A serine that follows three consecutive glycines, where a loop turns into a helix, marks this site on the target, a response regulator receiver protein. The binder is an antibody Fv.

Target: MQTIILYIGRDTEITVVMNRLLNARPEWKGICVCLDEEAVAICKAQHIDLVLLGNGIDHEAEKALKVSLLELRPGLKIIQHYGGGSGLLYGEIMTALHQV

Starting design: VH: QVQLQESGPGLVKPSQTLSLTCSFSGFSLSTSLSGVGWIRQPSGKGLEWLAHIWSDDYKNYNPSLKSRLTISKDTSKNQVSLKITSVTAADTAVYFCARANELQDSIDSWGQGTLVTVSS VL: DIQMTQSTSSLSASVGDRVTITCRASQSIYDFLNWYQQKPGKAVKLLIYWASTLQSGVPSRFSGSGSGTDYTLTISSLQQEDFATYFCQQHSILPPTFGQGTKLEIK

Predicted complex (target, then binder):
């Protein structure tokens, strides 16, 4: 069973890179969007195991997005993604998935 | 065009702190999706990654050396510094600074390196 | 840590030859692999990233291939300026690690 990871960003070039990173491992299925309404629609339509928030999301948008997503999926894991390449991303995801 | 240049002491005595500075041009750590990292190469040996720092000030360190390393940046001067505490002969190497490219997930521009010798 | 092994430390070749340099990871790295060229007195140069993508400004005689644990750098027709040491580097899991290098020498 694949872990389904939703990345929400703002920069289209970074989003292409994240799509490659999140779909490189067979145990992961990555879905990457740059629009918050698309992220909400995806969470409404299907199960998501983890949400990654990109650096370009301002504080007010982050708050609104968390409220919307948690209303749809209480207990959804939402973490901040830091830059720093594929090795750091792996550690962020594995840490988040093993927390209760 | 991206350029990076290392500056260091050349010679350091054992147990002292090694300080290195990377001066760069052609990009900025205040507004880009770039990082600056440090890699070293002991004579006749392979490359060893040490640390890097990103535009959002997030830092990564090689776990085997983390207790001895400190990386920092001065974005107004386009400089990144690395300190290595409690040096021994094993720290003798050529030290490179280099740009990490977040879009490629690569080290796409390197300085020419500076030799640091740890000797009593 | 992921160990990167380049089984050949030195390789002799002539201008015009097709050259293959191999790199093996101690576990699957999912194409998170870069190739670098190092010459004495010069800055290290990125050649290939993501296993097979050619860096801008690198001649098309360079190519990368492989998957899983086994990766290859190929120079299709060796030029005089290609005599150098070549390193692979994984970026799948922190810390990024390098192979020990393959020195390409003139025959």
């Amino acid at each position: 069973m694949q872990t389904i990871i939703l990345y929400i960003g703002r920069d289209t070039e970074i989003t292409v890179v994240m799509n490659r990173l999140l779909n490189a491992r067979p145990e992961w299925k990555g879905i990457c969007v740059c629009l918050d309404e698309e992220a909400v629609a995806i969470c409404k339509a299907q199960h998501i195991d983890l949400v990654l928030l990109g650096n370009g999301i301002d504080h007010e948008a982050e708050k609104a997005l968390k409220v919307s997503l948690l209303e749809l999926r209480p207990g959804l894991k939402i973490i901040q993604h830091y830059g720093g390449g594929s090795g750091l991303l792996y550690g962020e995801i594995m840490t988040a998935l093993h927390q209760v | 065009q991206v350029q990076l240049q290392e500056s260091g002491p050349g010679l350091v005595k054992p147990s002292q702190t090694l300080s290195l500075t990377c001066s760069f041009s052609g990009f900025s750590l205040s507004t880009s999706l770039s990082g600056v990292g440090w890699i070293r190469q002991p004579s006749g040996k392979g490359l060893e990654w040490l640390a890097h720092i990103w535009s959002d000030d997030y830092k990564n360190y090689n776990p085997s050396l983390k207790s001895r390393l400190t990386i920092s940046k001065d974005t107004s001067k386009n400089q990144v510094s690395l300190k290595i505490t409690s040096v021994t002969a094993a720290d003798t190497a050529v030290y490179f600074c280099a740009r990490a490219n977040e879009l490629q997930d690569s080290i796409d521009s390197w300085g020419q390196g500076t030799l640091v010798t740890v000797s009593s | 840590d992921i160990q990167m092994t380049q089984s050949t430390s030195s390789l002799s070749a002539s201008v015009g030859d097709r050259v293959t340099i191999t790199c093996r990871a101690s576990q699957s790295i999912y194409d998170f692999l870069n190739w670098y060229q190092q010459k004495p007195g010069k800055a290290v140069k990125l050649l290939i990233y993501w296993a097979s993508t050619l860096q801008s400004g690198v001649p098309s005689r360079f190519s990368g291939s492989g998957s899983g644990t086994d990766y290859t750098l190929t120079i299709s027709s060796l030029q005089q300026e290609d005599f150098a040491t070549y390193f692979c580097q994984q970026h799948s899991i922190l810390p990024p690690t390098f192979g020990q290098g393959t020195k390409l020498e003139i025959k």

All structures and effects come from comparing predicted complexes, and none is measured. Numbering is sequential along each chain. Binder residues carry VH or VL, and residues without a prefix belong to the target. Each step is compared with the baseline, the best design so far.

## Step 1: VH position 56

VH D56, in CDR-H2, hydrogen-bonds to N55 in a target loop. With VH D56->R, affinity will probably increase, and this variant becomes the baseline. Arginine keeps the hydrogen bond and also rests against N55, so its longer reach may give a closer fit.

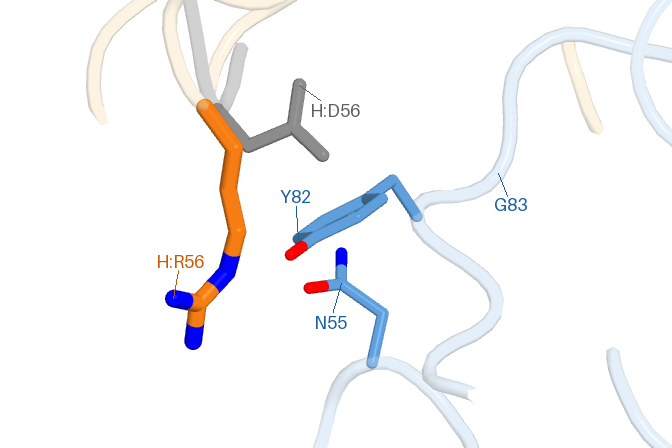
VH D56->R, with the old side chain in gray, the new one in orange, and target N55, Y82 and G83 in blue. Here and below, any dashes link polar atoms that lie close in one sampled model; only those that persist from model to model count as bonds in the text.

## Step 2: VH position 33

VH L33, in CDR-H1, lies against I14 on a target helix. With VH L33->D, the binder is predicted to bind about as well as before, and the baseline stands. Aspartate finds no lasting contact, which suggests that the leucine contributes little.

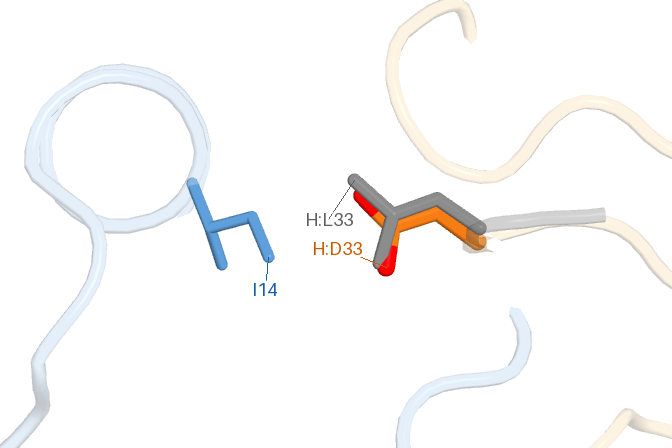
VH L33->D beside target I14.

## Step 3: VH position 33

VH L33->K replaces the same leucine next to I14. Predicted affinity is improved, and the substitution is carried forward. Lysine still touches I14 and adds salt bridges to D11 and E13, while VH E102 also meets I14. Pairing with this acidic patch is the likely benefit.

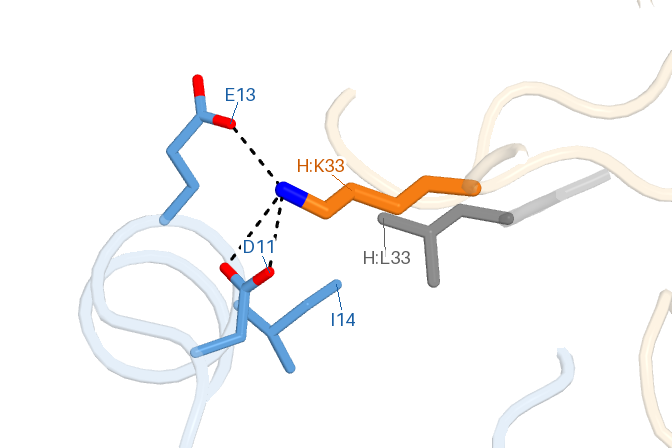
VH L33->K with target D11, E13 and I14.

## Step 4: VH position 33

VH K33 now engages D11, E13 and I14. After VH K33->P, the modelled binder holds the target more loosely than the baseline does, so lysine stays. Proline makes no stable contact, VH E102 leaves I14, and VH L103 leaves V17. The missing salt bridges probably account for much of the loss.

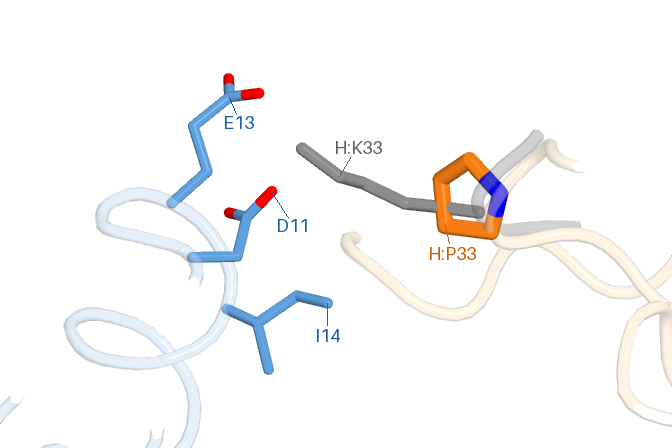
VH K33->P with target D11, E13 and I14.

## Step 5: VH position 33

VH K33->R exchanges the lysine at D11, E13 and I14 for another cation. The computed interaction is about as strong, and lysine is retained. Arginine keeps the salt bridges but leans on E13 in place of I14, and some contacts elsewhere shift. Positive charge seems to matter more than exact shape.

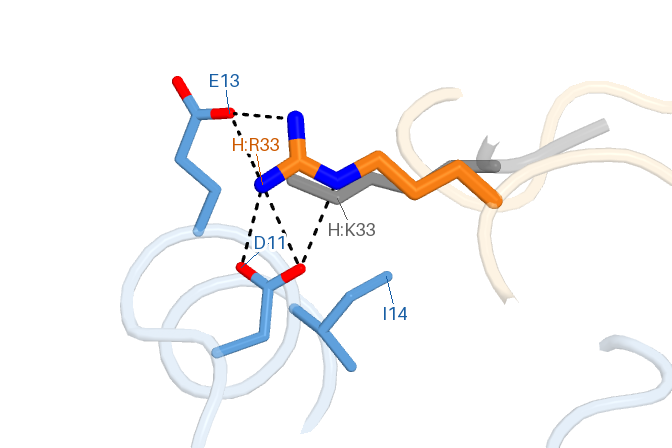
VH K33->R near target D11, E13 and I14.

## Step 6: VH position 103

VH L103, in CDR-H3, sits against the helix at E13, I14 and V17. VH L103->M is likely a setback and is dropped. Methionine touches the same residues, although VH E102 loses I14. The contacts explain little here; branched leucine may simply fit better than flexible methionine.

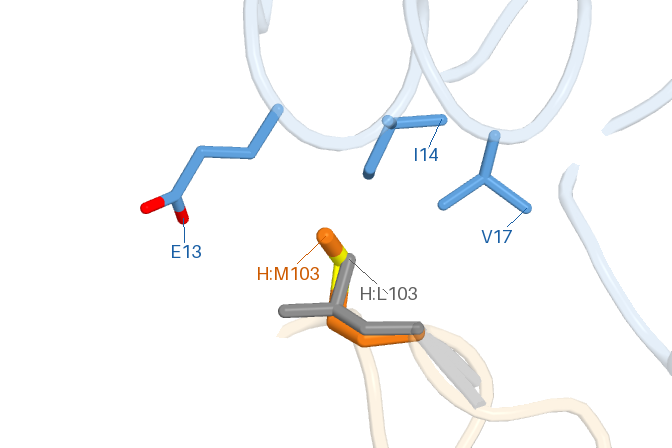
VH L103->M with target E13, I14 and V17.

## Step 7: VL position 32

VL F32, in CDR-L1, covers L21, A24 and S86. With VL F32->L, affinity will probably stay put, and the baseline is unchanged. Leucine reaches L21 and S86 but not A24, and some VH contacts lapse. A smaller hydrophobic side chain appears sufficient.

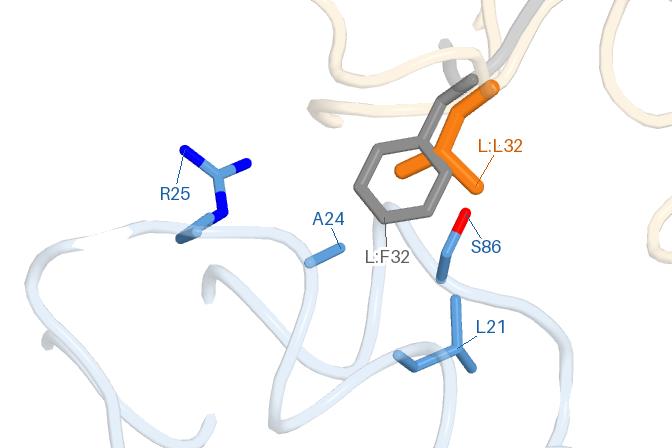
VL F32->L among target L21, A24, R25 and S86.

## Step 8: VL position 96

VL P96, in CDR-L3, has no persistent contact with the target. With VL P96->L, the binder ends up binding better in the prediction, giving a new baseline. Leucine makes no stable contact either, but VL L94 gains L88 and VH E102 gains G83, while VH L103 loses V17. The effect is presumably indirect, perhaps a resettling of the loops.

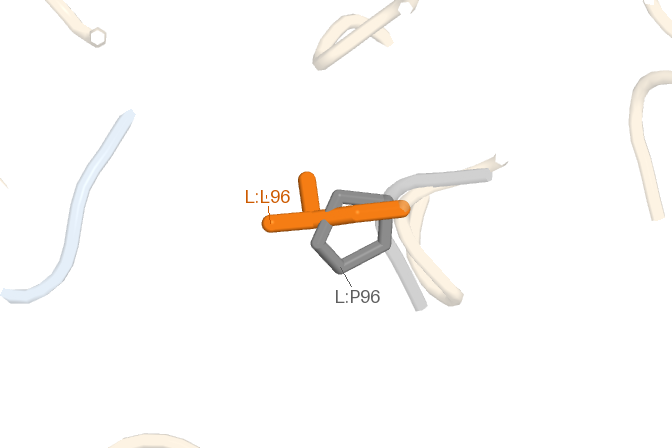
VL P96->L, with no target residue near enough to be drawn.

## Step 9: VL position 94

VL L94, in the same loop, rests on G87 and L88. Predicted affinity for VL L94->Y is compromised, so leucine remains. Tyrosine keeps those contacts and hydrogen-bonds to the G84 backbone, but VH R56 loses Y82 and VH E102 loses G83. The bulkier ring may disturb VH by more than its new bond repays.

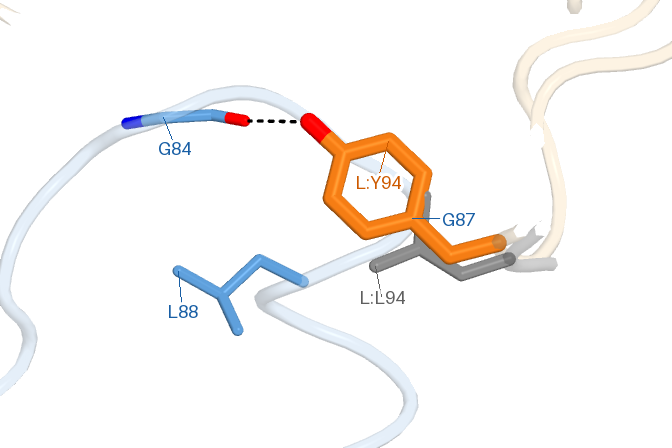
VL L94->Y with target G84, G87 and L88.

## Step 10: VL position 92

VL S92, in CDR-L3, hydrogen-bonds to R25 through its backbone and side chain. After VL S92->Q, the binder is expected to hold on about as tightly as the baseline, which stands. Glutamine only grazes R25, S86, G87 and Y90, so the serine's bonds appear dispensable.

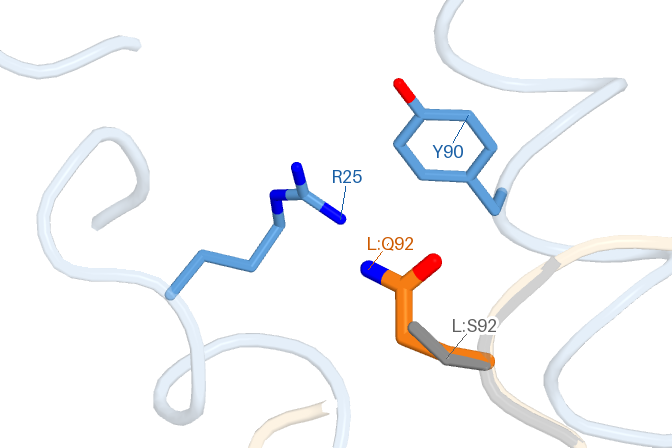
VL S92->Q near target R25 and Y90.

## Step 11: VH position 102

VH E102, in CDR-H3, touches I14 and G83. Under VH E102->D, the modelled strength of the interaction is essentially undisturbed, and glutamate stays. The shorter acid keeps G83, gives up I14 and hydrogen-bonds to the backbone of G84 and G85, plausibly an even trade.

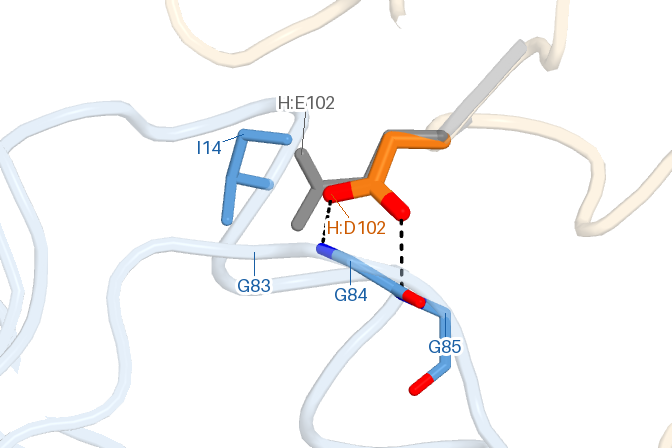
VH E102->D with target I14, G83, G84 and G85.

## Step 12: VH position 105

VH D105, also in CDR-H3, lies against G85 and S86 and hydrogen-bonds to the backbone and side chain of S86. VH D105->V is likely a loss and is set aside. Valine merely brushes V17, G85 and S86; VH R56 loses N55 and Y82, and VH E102 loses G83. The carboxylate probably anchors the start of this helix, which a nonpolar side chain cannot do.

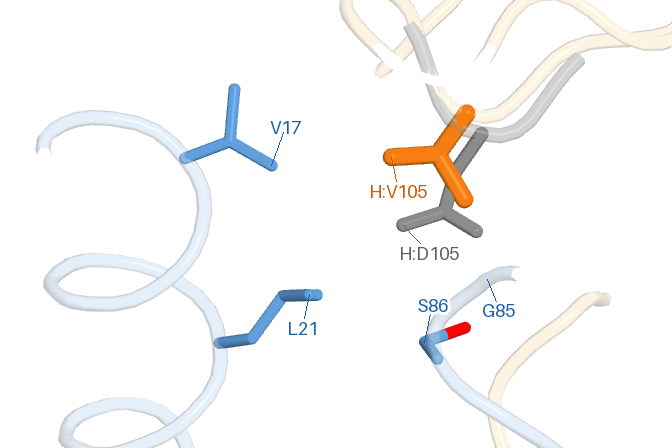
VH D105->V among target V17, L21, G85 and S86.

## Step 13: VH position 58

VH Y58, in CDR-H2, hydrogen-bonds to the Y82 backbone and contacts Y82, G83 and L88. With VH Y58->H, affinity will probably hold level, and tyrosine is kept. Histidine only skims Y82, G83, G84 and L88. The contacts do not explain why this costs so little.

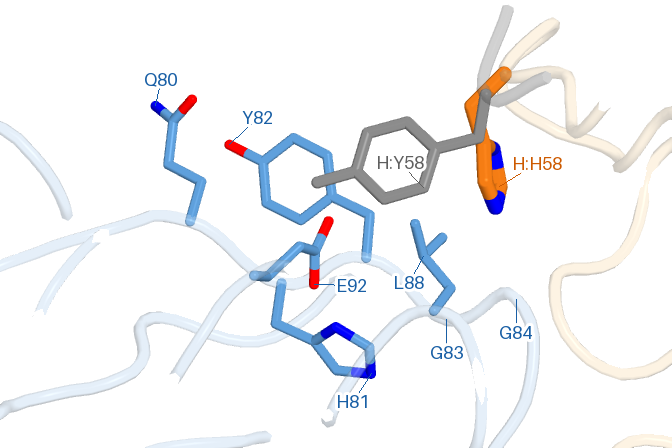
VH Y58->H with nearby target residues, including Y82, G83, G84 and L88.

## Step 14: VL position 91

VL H91, in CDR-L3, hydrogen-bonds to S86 through its side chain and to S86 and G87 through its backbone. With VL H91->S, the binder is predicted to bind worse, so histidine stays. The backbone bonds survive and VH Y58 gains a hydrogen bond to E92, but the side-chain bond to S86 disappears. Serine is probably too short to supply it.

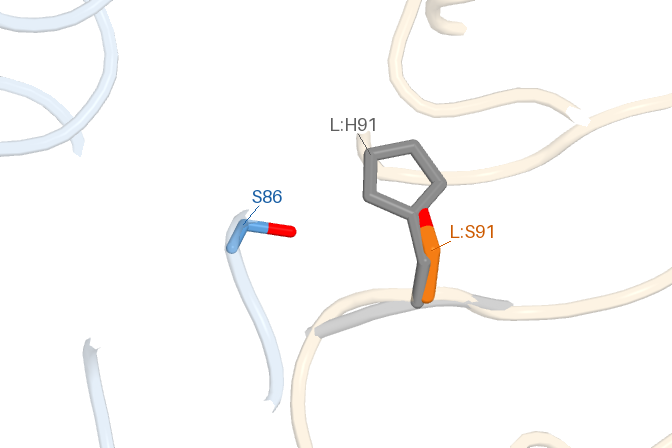
VL H91->S beside target S86.

## Step 15: VL position 32

VL F32->K puts a charge where phenylalanine meets L21, A24 and S86. Computed affinity is reduced, and the baseline stands. Lysine retains only S86 and lies near the positive R25, which loses its bond to the VL S92 backbone. Since leucine is tolerated here, repulsion and lost hydrophobic contact are the likely causes.

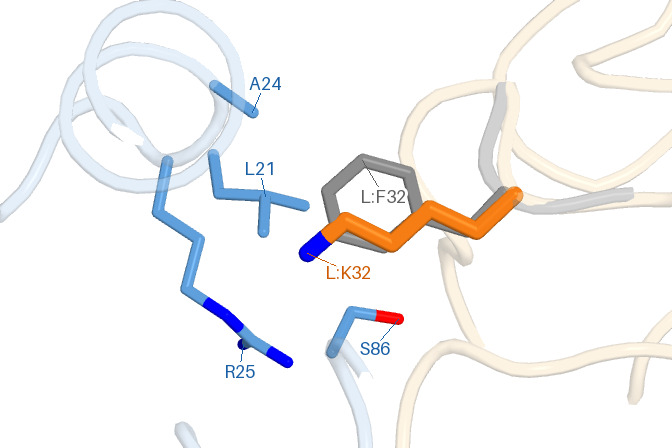
VL F32->K among target L21, A24, R25 and S86.

## Step 16: VH position 54

VH W54, in CDR-H2, lies over G84. After VH W54->Y, the predicted hold is about as tight as the baseline's, and tryptophan remains. Tyrosine still covers G84, and both it and VH N60 hydrogen-bond to that residue's backbone. VH Y58 loses its bond to Y82 and VH E102 leaves I14, so gains and losses may cancel.

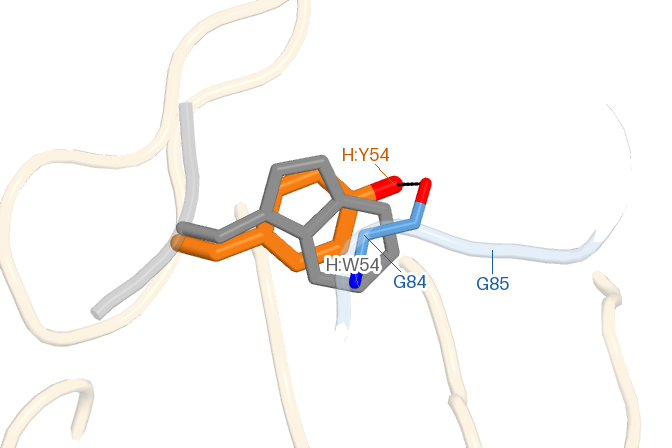
VH W54->Y with target G84 and G85.

## Step 17: VH position 32

VH S32, in CDR-H1, makes no lasting target contact. VH S32->N leaves the computed interaction about as strong and is not adopted. Asparagine grazes N55 and Y82, and VH E102 gains a hydrogen bond to the G85 backbone. The position seems peripheral.

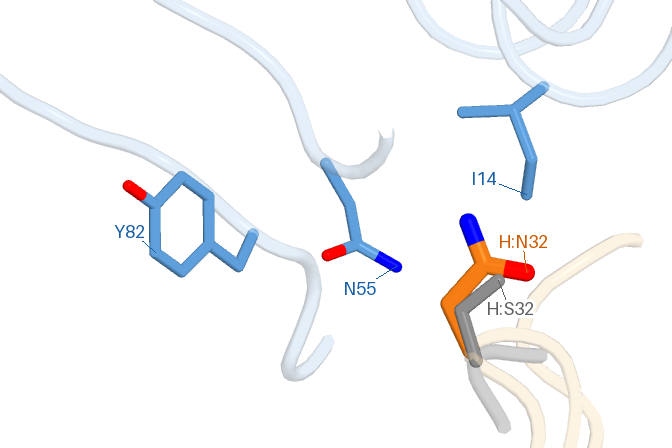
VH S32->N near target I14, N55 and Y82.

## Final design and target preferences

The best design combines VH D56->R, VH L33->K and VL P96->L. It ranks far above the start in predicted binding, and its interface is modelled with confidence.

Final design: VH: QVQLQESGPGLVKPSQTLSLTCSFSGFSLSTSKSGVGWIRQPSGKGLEWLAHIWSRDYKNYNPSLKSRLTISKDTSKNQVSLKITSVTAADTAVYFCARANELQDSIDSWGQGTLVTVSS VL: DIQMTQSTSSLSASVGDRVTITCRASQSIYDFLNWYQQKPGKAVKLLIYWASTLQSGVPSRFSGSGSGTDYTLTISSLQQEDFATYFCQQHSILPLTFGQGTKLEIK

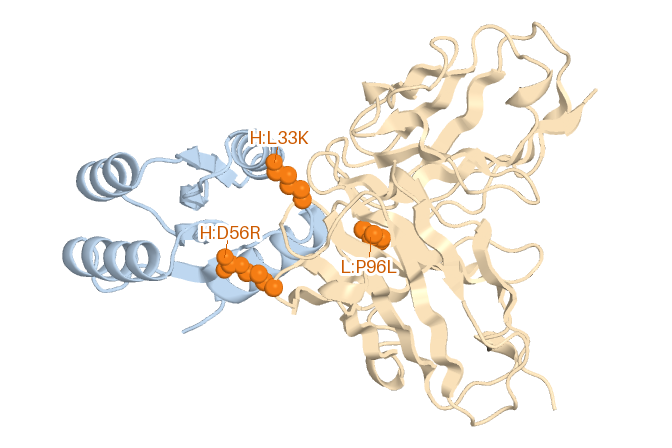
The final complex, with the target in pale blue, the binder in pale orange and the side chains that differ from the start as orange spheres.

The predictions favor a binder that hydrogen-bonds to S86 through the side chains of VH D105 and VL H91 and offers lysine or arginine at VH 33 to D11 and E13. They prefer arginine to aspartate at VH 56, beside N55 and Y82. Hydrophobic contact is best supplied by leucine at VH 103 and VL 94 and by phenylalanine or leucine at VL 32, while leucine at VL 96 appears to help indirectly. VH 32, 54, 58 and 102 and VL 92 each tolerate the one alternative tried.

The predictions disfavor removing the side-chain bonds to S86, placing a positive charge near R25 at VL 32, and introducing proline at VH 33, methionine at VH 103 or tyrosine at VL 94.